# A nanobody against a helical face of hydroxyacid-oxoacid transhydrogenase

A tryptophan stands out on one helical face of hydroxyacid-oxoacid transhydrogenase from Enterobacterales, with aromatic neighbours on one side and a run of aliphatic side chains on the other. This face is the target of the nanobody examined here. Every structure and binding outcome described is computed, and none comes from measurement.

Target sequence: MSGSGAVAKLNEKKEREAVTLVALYVAWKERFAVPVAAELVAREQPEHLREYFWVRLEHYRLVSAQFPDKNAPEYARKEDEIKK

Starting nanobody: QVQLQESGGGLVQPGGSLRLSCAASGFTFSENSMYWVRQAPEKGLEWVSTILDDGITKYYKESVKGRFTVSRDNAKNTLYLQMNSLKPEDAAQYYCATPEIDYDGGISAYRGQGTQVTVSS

This is the structural model for those sequences.
């Protein structure tokens, strides 16, 4: 369905947004939860958006890699650390 | 069926503040990381902030760090974004989002309808 209408443009925008959120989810699961297999997730994306999925995934992998582990000292509780 | 409803957007002057809320239902809110993302006309969907299910571990896009604070109230199934020192570049449709992978047997990403933040210069 290739057309230059407002409906076609809206559908492509929605597809790209969905792919971007999935990529964000995969990158954060890889870093902070039980990893999912990125190659299997890519196959679930529309074929014409698989390259876009990998681009967004790489972006979010770089973002998540910049943050410390959730157990790092800078995440210690500020108000109730007296419990130690 | 996951439902997310954002609210709290509006028109503010530069330097102003807004507090966004996201009411969640249809999934176990307390067990899921929550995300704030935004979309402006000249940009695609941008990640803004993440808060893990522990309610303590928080991450921010560099350009909003120090101005925005994400929080959650797991007893009320509600996610918040306190936005201070707002700039014209923060104007966007803001969405809360959660991926729900185990609910439907595959990978899903859910977001609400969004709430508009407009910053007049």
């Amino acid at each position: 369905m290739s057309g230059s209408g407002a409906v076609a443009k809206l559908n492509e925008k929605k597809e790209r947004e969905a792919v971007t959120l999935v990529a964000l989810y995969v990158a954060w699961k890889e870093r902070f939860a039980v990893p999912v297999a990125a190659e299997l997730v890519a196959r679930e994306q529309p074929e014409h958006l698989r390259e876009y999925f990998w681009v967004r995934l790489e972006h979010y992998r770089l973002v998540s890699a910049q943050f410390p582990d959730k157990n790092a000292p800078e995440y210690a509780r500020k108000e109730d650390e007296i419990k130690k | 069926q996951v439902q997310l409803q954002e609210s709290g957007g509006g028109l503010v002057q530069p330097g102003g503040s807004l507090r966004l809320s996201c009411a969640a239902s249809g999934f176990t809110f307390s067990e899921n990381s929550m995300y704030w993302v935004r979309q402006a006309p000249e940009k695609g969907l941008e990640w803004v902030s993440t808060i893990l299910d522990d309610g303590i571990t928080k991450y921010y896009k560099e350009s909003v760090k120090g101005r925005f604070t994400v929080s959650r109230d797991n007893a009320k199934n509600t996610l918040y974004l306190q936005m201070n020192s707002l700039k014209p570049e923060d104007a966007a449709q803001y969405y809360c989002a959660t991926p729900e992978i185990d609910y439907d047997g595959g990978i899903s990403a859910y977001r609400g309808q969004g709430t508009q933040v407009t910053v007049s210069s």

Residues are numbered sequentially along each chain, not by an antibody scheme. In the starting model, binder Trp47, Thr50 and Tyr59 gather around target Trp28, while CDR3 covers target Leu21, Val22 and Tyr25. Each mutant derives from the working design, the best sequence up to that point, and is compared with it.

## G106Q

In a word, the prediction for G106Q is worse. Binder Gly106, in CDR3, has no steady contact with the target, and the mutant cannot be placed with confidence, so contacts do not explain the loss.

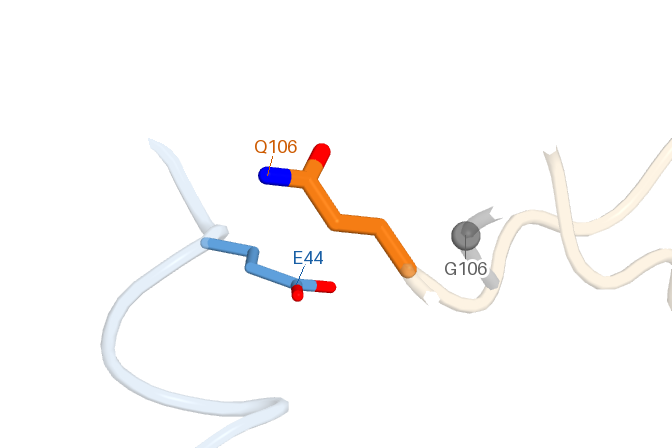
G106Q near target Glu44, with the old residue in gray, the new in orange and the target in blue. The close-ups each come from a single predicted structure, whose polar contacts are dashed; some don't hold up in repeat predictions, and the text doesn't count them.

## L52Y and I107V

The binder with L52Y and I107V is predicted to underperform the working design. Binder Leu52 makes no lasting contact, whereas Ile107 rests against target Val22, Tyr25, Val36 and Val41. Valine may fill that hydrophobic patch less well, but the mutant has no reliable pose and either mutation could be responsible.

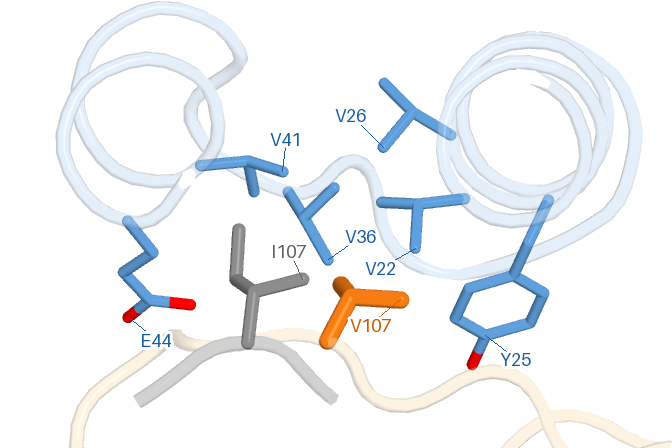
I107V among target Val22, Tyr25, Val36 and Val41.

## Y35R and I56L

The Y35R/I56L mutant is a weaker predicted binder than the working design. Binder Tyr35, in CDR1, lies against target Leu24 and Trp28, while Ile56 only grazes target Tyr75 and Arg77. The new complex is uncertain, though a charged arginine plausibly suits those nonpolar neighbours less than a ring does.

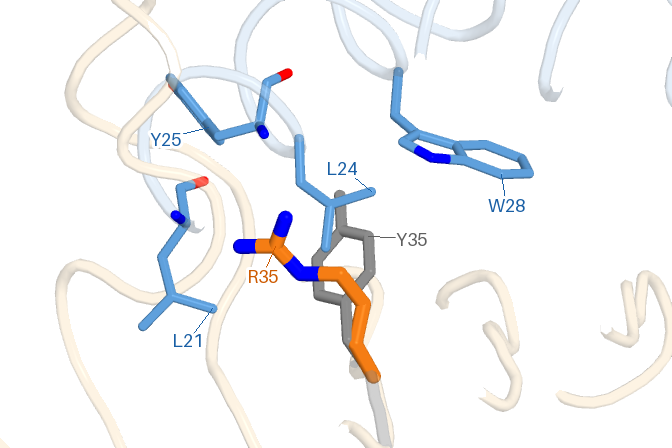
Y35R overlaid on the earlier pose, with target Leu21, Leu24, Tyr25 and Trp28.

## T57V and Y59W

With T57V and Y59W, the binder is expected to hold the target less firmly. In CDR2, Thr57 meets target Tyr75, and Tyr59 meets the target's aromatic cluster of Trp28, Phe32, Phe67 and Tyr75. The mutations replace the threonine hydroxyl with a methyl and enlarge the ring, but no dependable pose shows which matters. The starting sequence remains the working design.

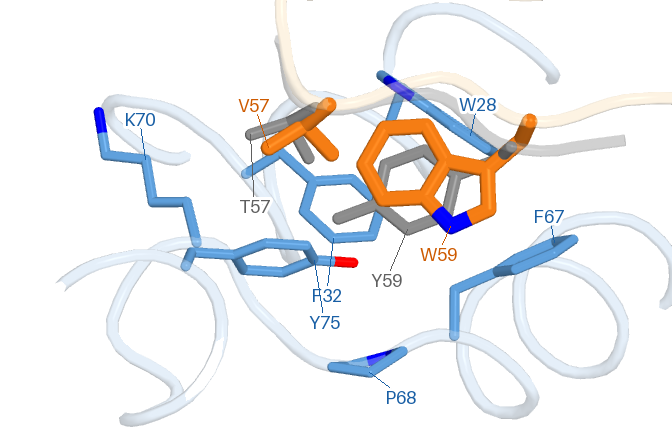
Y59W and T57V beside target Trp28, Phe32, Phe67 and Tyr75.

## P99Y and G106Q

The computed verdict on P99Y with G106Q is better. Binder Pro99 touches only target Tyr25, whereas Tyr99 also lies on target Leu21 and hydrogen-bonds to its backbone. Binder Gln106 reaches target Glu44. The pose shifts: target Trp28 gains a hydrogen bond from binder Thr50 and a contact from Leu52, while the bond from binder Gln39 to target Glu17 and contacts with target Val63 and Phe67 are lost.

Because G106Q alone is unfavourable, the gain presumably needs P99Y, by itself or in combination. Both mutations are carried forward.

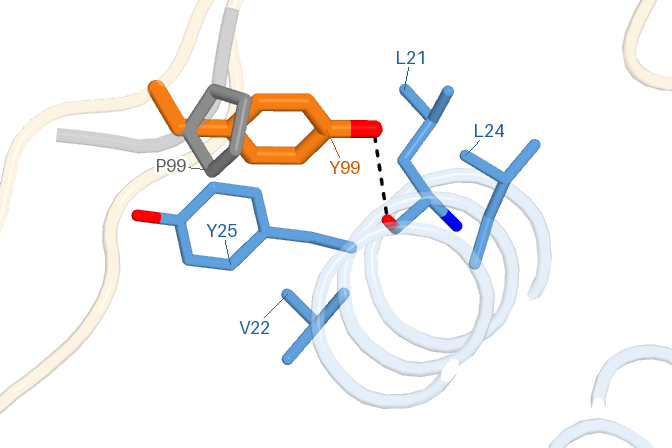
P99Y beside target Leu21, Val22, Leu24 and Tyr25.

## I56T and I107L

The binder with I56T and I107L falls far short of the working design in the predictions. Binder Ile56 has no steady partner, but Ile107 sits on target Val22, Tyr25 and Val41. This makes the altered branching at 107 the likelier cause, although no trustworthy pose confirms it.

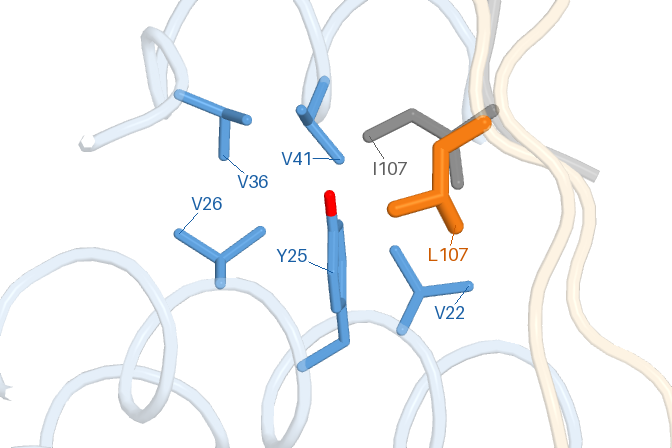
I107L among target Val22, Tyr25, Val36 and Val41.

## I56Q and A109I

The I56Q/A109I mutant is modelled as a far weaker binder. Of the two original residues, only Ala109 has a steady contact, with target Leu21. Isoleucine may be too bulky so near the helix, but the mutant's placement is unresolved and I56Q may contribute.

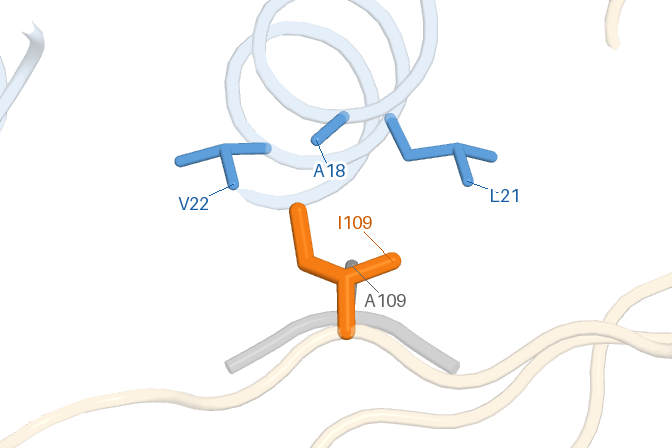
A109I overlaid on the earlier pose, with target Ala18, Leu21 and Val22.

## Y35N and Y59G

With Y35N and Y59G, the predicted grip on the target is much looser. Binder Tyr35 covers target Tyr25 and Trp28, and binder Tyr59 covers target Trp28, Phe32 and Tyr75. Removing both rings probably strips much of the packing around the target's tryptophan, and no convincing complex emerges.

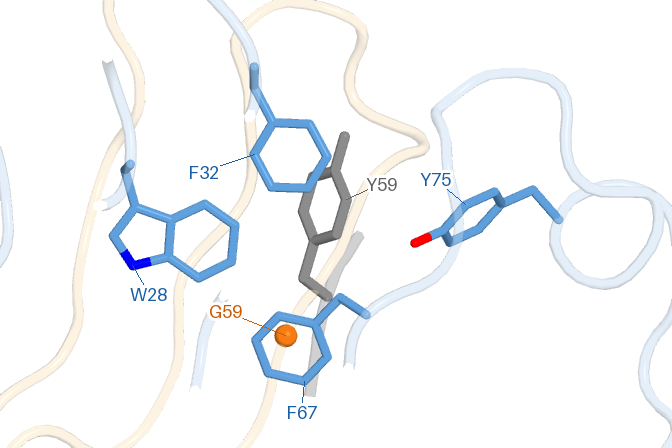
Y59G facing target Trp28, Phe32, Phe67 and Tyr75.

## Y99E and Q106Y

Put briefly, Y99E with Q106Y is predicted to be far worse. Binder Tyr99 engages target Leu21 and Tyr25, and Gln106 leans on target Glu44. Glutamate would bring a carboxylate to a largely nonpolar surface, where shedding water is costly. Without a reliable pose, however, the larger ring at 106 cannot be excluded as a cause.

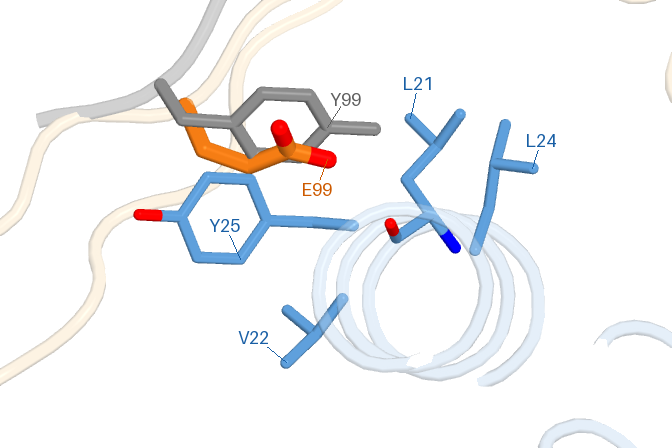
Y99E beside target Leu21, Val22, Leu24 and Tyr25.

## I107L

The binder with I107L alone is computed to trail the working design by a wide margin. Isoleucine fits against target Val22, Tyr25 and Val41, whereas the leucine mutant finds no well-defined position. The two side chains are isomers, so shape appears to matter in this background. I107L could therefore account for the earlier loss alongside I56T.

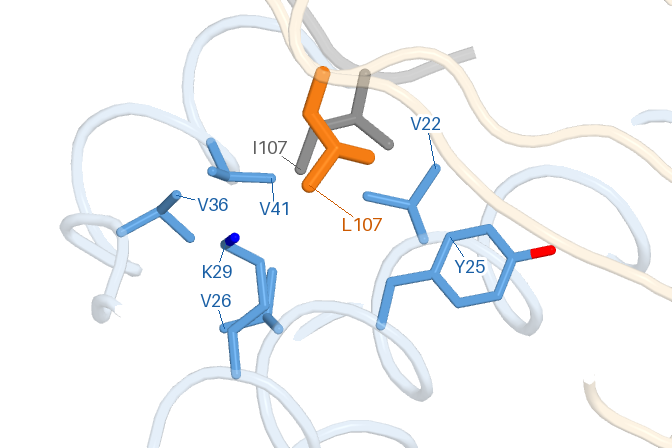
I107L with target Val22, Tyr25, Lys29 and Val41.

## I56S and Q106E

The I56S/Q106E mutant is expected to be a much weaker binder. Binder Ile56 lacks a steady contact, while Gln106 touches target Glu44, which a glutamate might repel. That reading is tentative, given two mutations and an uncertain pose. The working design still carries only P99Y and G106Q.

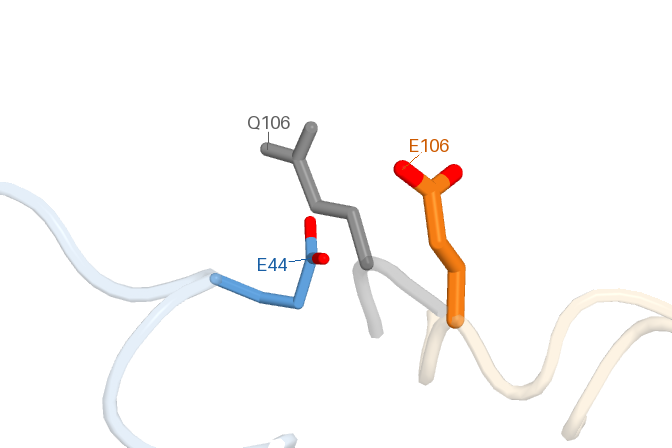
Q106E near target Glu44.

## Y59W and I107L

With Y59W and I107L, the binder is predicted to hold the target far more firmly. Binder Trp59 keeps the contacts with target Trp28, Phe32 and Tyr75, adds Phe67 and hydrogen-bonds to Tyr75. Binder Leu107 retains target Val22 and Tyr25 but leaves Val41.

As the pose shifts, binder Tyr35 reaches target Leu24, Trp47 reaches target Tyr60, and Gln39 regains its bond to target Glu17. The hydrogen bonds from binder Thr50 and Tyr99 disappear, as does the Leu52 contact.

Comparison with I107L alone credits the rescue to Y59W, whose broad indole presumably spans the aromatic cluster better. Yet Y59W fares poorly with T57V in the starting sequence, so its benefit seems to depend on context. Both Y59W and I107L enter the working design.

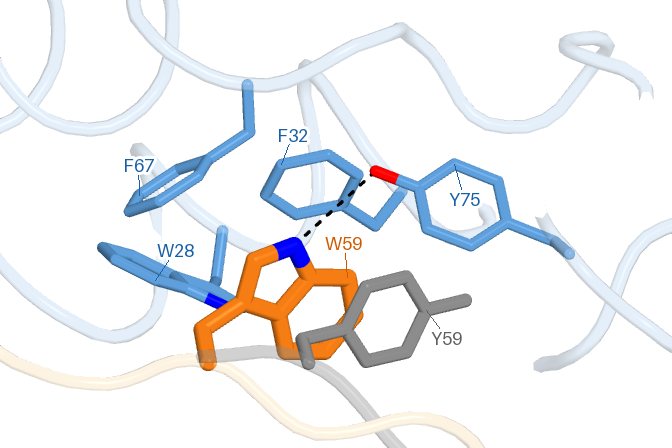
Y59W facing target Trp28, Phe32, Phe67 and Tyr75.

## Y99V

One word sums up the prediction for Y99V: better. Binder Tyr99, now without its backbone hydrogen bond, touches target Tyr25 and Lys29, and valine keeps only Tyr25. Binder Leu107 gains target Val41 and Ala109 gains target Ala18, suggesting that the smaller residue lets CDR3 settle closer. This apparently outweighs the loss of binder Tyr35's contacts with target Tyr25 and Trp28, and of Gln39's bond to target Glu17. Y99V is retained.

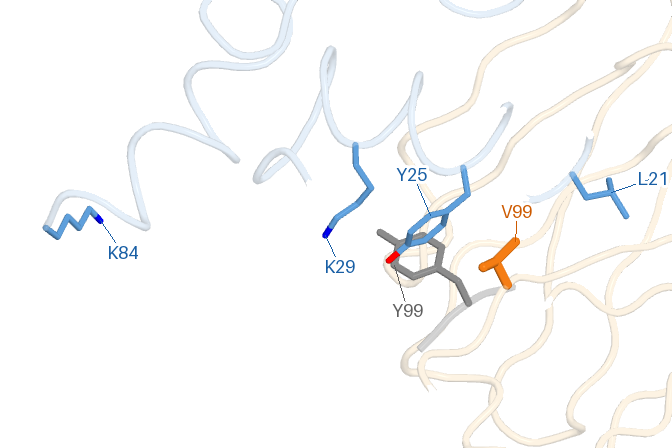
Y99V beside target Leu21, Tyr25 and Lys29.

## Y35I and A109L

The binder with Y35I and A109L is predicted to underperform the working design severely. Binder Tyr35 contacts target Leu24, and Ala109 nestles against target Ala18 and Leu21. No credible pose results. Crowding at 109 would fit both this mutant and the one containing A109I, although neither isolates the position.

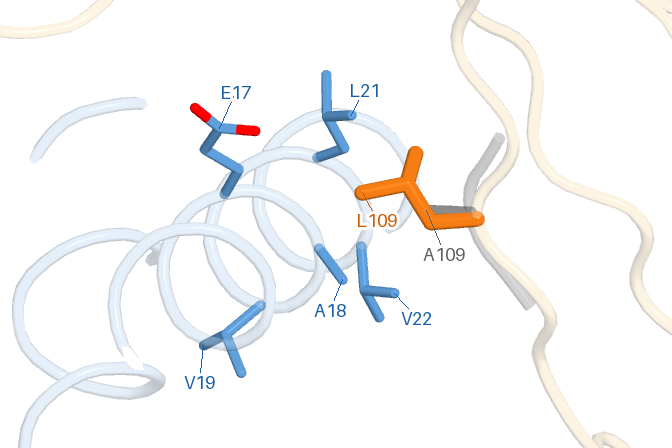
A109L overlaid on the earlier pose, with target Ala18, Leu21 and Val22.

## D54N and L107V

The D54N/L107V mutant is a far weaker binder by computation. Binder position 54 has no steady contact in either form. Val107 keeps target Val22 and gains a backbone hydrogen bond to target Glu44, but loses Tyr25 and Val41. The shorter side chain probably cannot span the patch, though D54N is not tested separately.

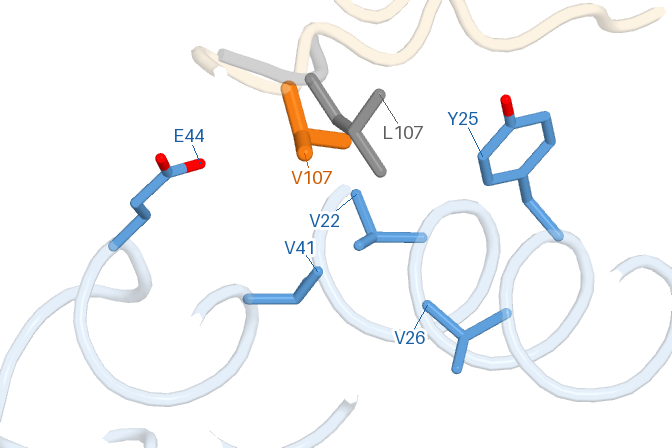
L107V among target Val22, Tyr25, Val41 and Glu44.

## T50W and W59A

With T50W and W59A, the modelled hold is much less firm. Binder Trp50 adds target Phe32 to the Trp28 contact that threonine makes, but Ala59 loses target Phe32 and Tyr75, including the hydrogen bond. Elsewhere, binder Tyr35 gains target Tyr25 and Leu45 loses target Thr20. An indole at 50 seems unable to substitute for one at 59.

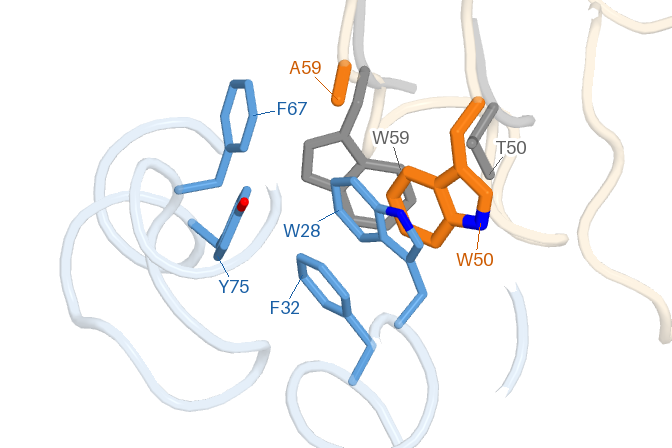
W59A and T50W beside target Trp28, Phe32, Phe67 and Tyr75.

## T57W

In short, T57W is predicted to be worse. Binder Trp57 keeps the contact with target Tyr75, and both it and binder Leu52 now touch target Lys70. However, binder Trp59 loses its hydrogen bond to target Tyr75, which may be worth more than added contact with a flexible lysine.

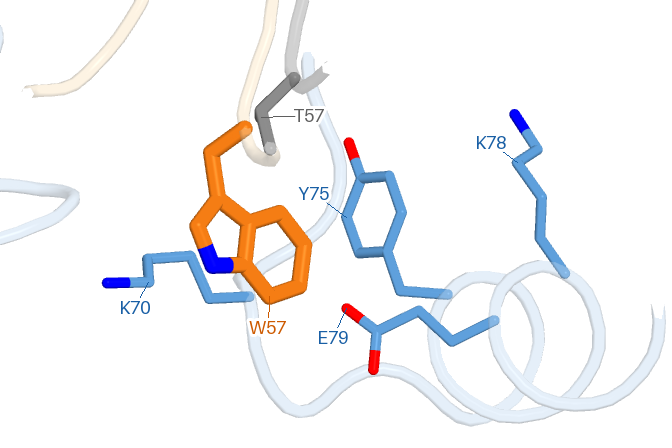
T57W near target Lys70, Tyr75, Lys78 and Glu79.

## T57R and L107D

The binder with T57R and L107D is expected to bind less well than the working design. Binder Arg57 gives up target Tyr75 and merely brushes Phe32. Binder Asp107 abandons target Val22, Tyr25 and Val41, and although its backbone hydrogen-bonds to target Glu44, the two negative charges lie close together. Lost packing at either position, or repulsion, could explain the result.

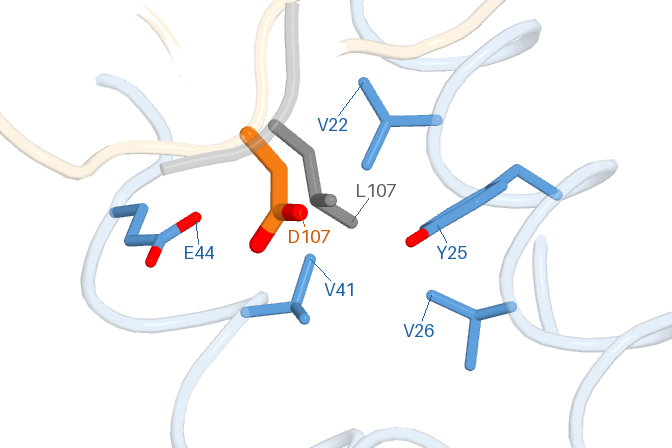
L107D among target Val22, Tyr25, Val41 and Glu44.

## W59Y

The W59Y mutant is predicted to be a far weaker binder. Tyrosine still meets target Trp28, Phe32 and Phe67, but loses both packing and hydrogen bonding with Tyr75. This single reversion suggests that reaching target Tyr75 is much of the indole's value here, and Trp59 stays.

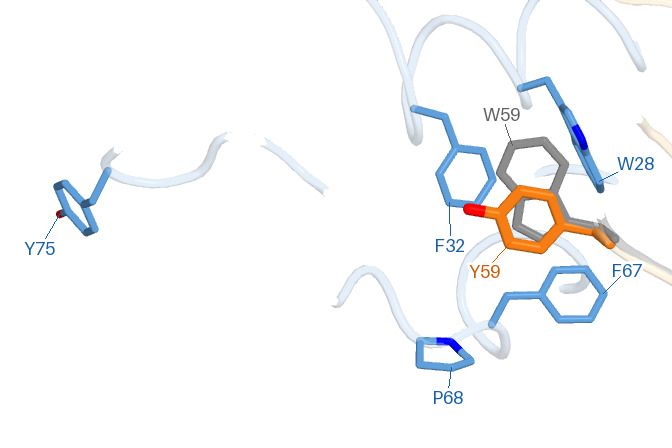
W59Y facing target Trp28, Phe32, Phe67 and Tyr75.

## The resulting design

The best design overall carries Y59W, P99V, G106Q and I107L. It is predicted to bind far better than the starting nanobody, and its interface is modelled with confidence.

Final nanobody: QVQLQESGGGLVQPGGSLRLSCAASGFTFSENSMYWVRQAPEKGLEWVSTILDDGITKWYKESVKGRFTVSRDNAKNTLYLQMNSLKPEDAAQYYCATVEIDYDGQLSAYRGQGTQVTVSS

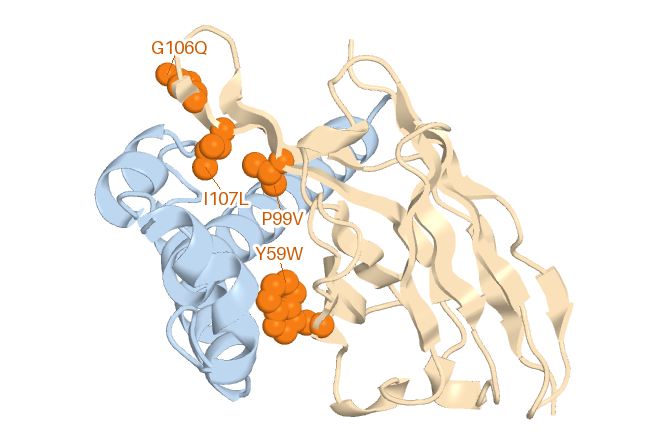
The final complex, with the target in pale blue, the binder in pale orange and the side chains that differ from the start as orange spheres.

## What the target asks of a binder

The predictions favour hydrophobic coverage of two adjoining surfaces. At the target's aromatic cluster, they favour tryptophan at binder position 59, spanning target Trp28, Phe32, Phe67 and Tyr75 and hydrogen-bonding to the last. This advantage appears alongside binder Thr57 and the revised CDR3, and may not transfer elsewhere.

Along the target helix bearing Ala18, Leu21, Val22 and Tyr25, they favour a compact valine at binder position 99, alanine at 109 and a long aliphatic residue at 107, where leucine succeeds only together with Trp59. Neutral Gln106 is accommodated beside target Glu44. Binder Tyr35 and the unmutated framework residues Val37, Leu45 and Trp47 complete the nonpolar surface, while at its edge Gln39 hydrogen-bonds to target Lys13 and Arg111 forms a salt bridge with target Glu17.

The predictions disfavour bulk at binder positions 57 and 109, loss of the rings at 35 and 59, valine at 107, and acidic residues at 99, 106 or 107. Most of these cautions rest on paired mutations and are correspondingly less certain. Side chains are best judged in combination, since the same mutation can accompany a predicted loss in one setting and a gain in another.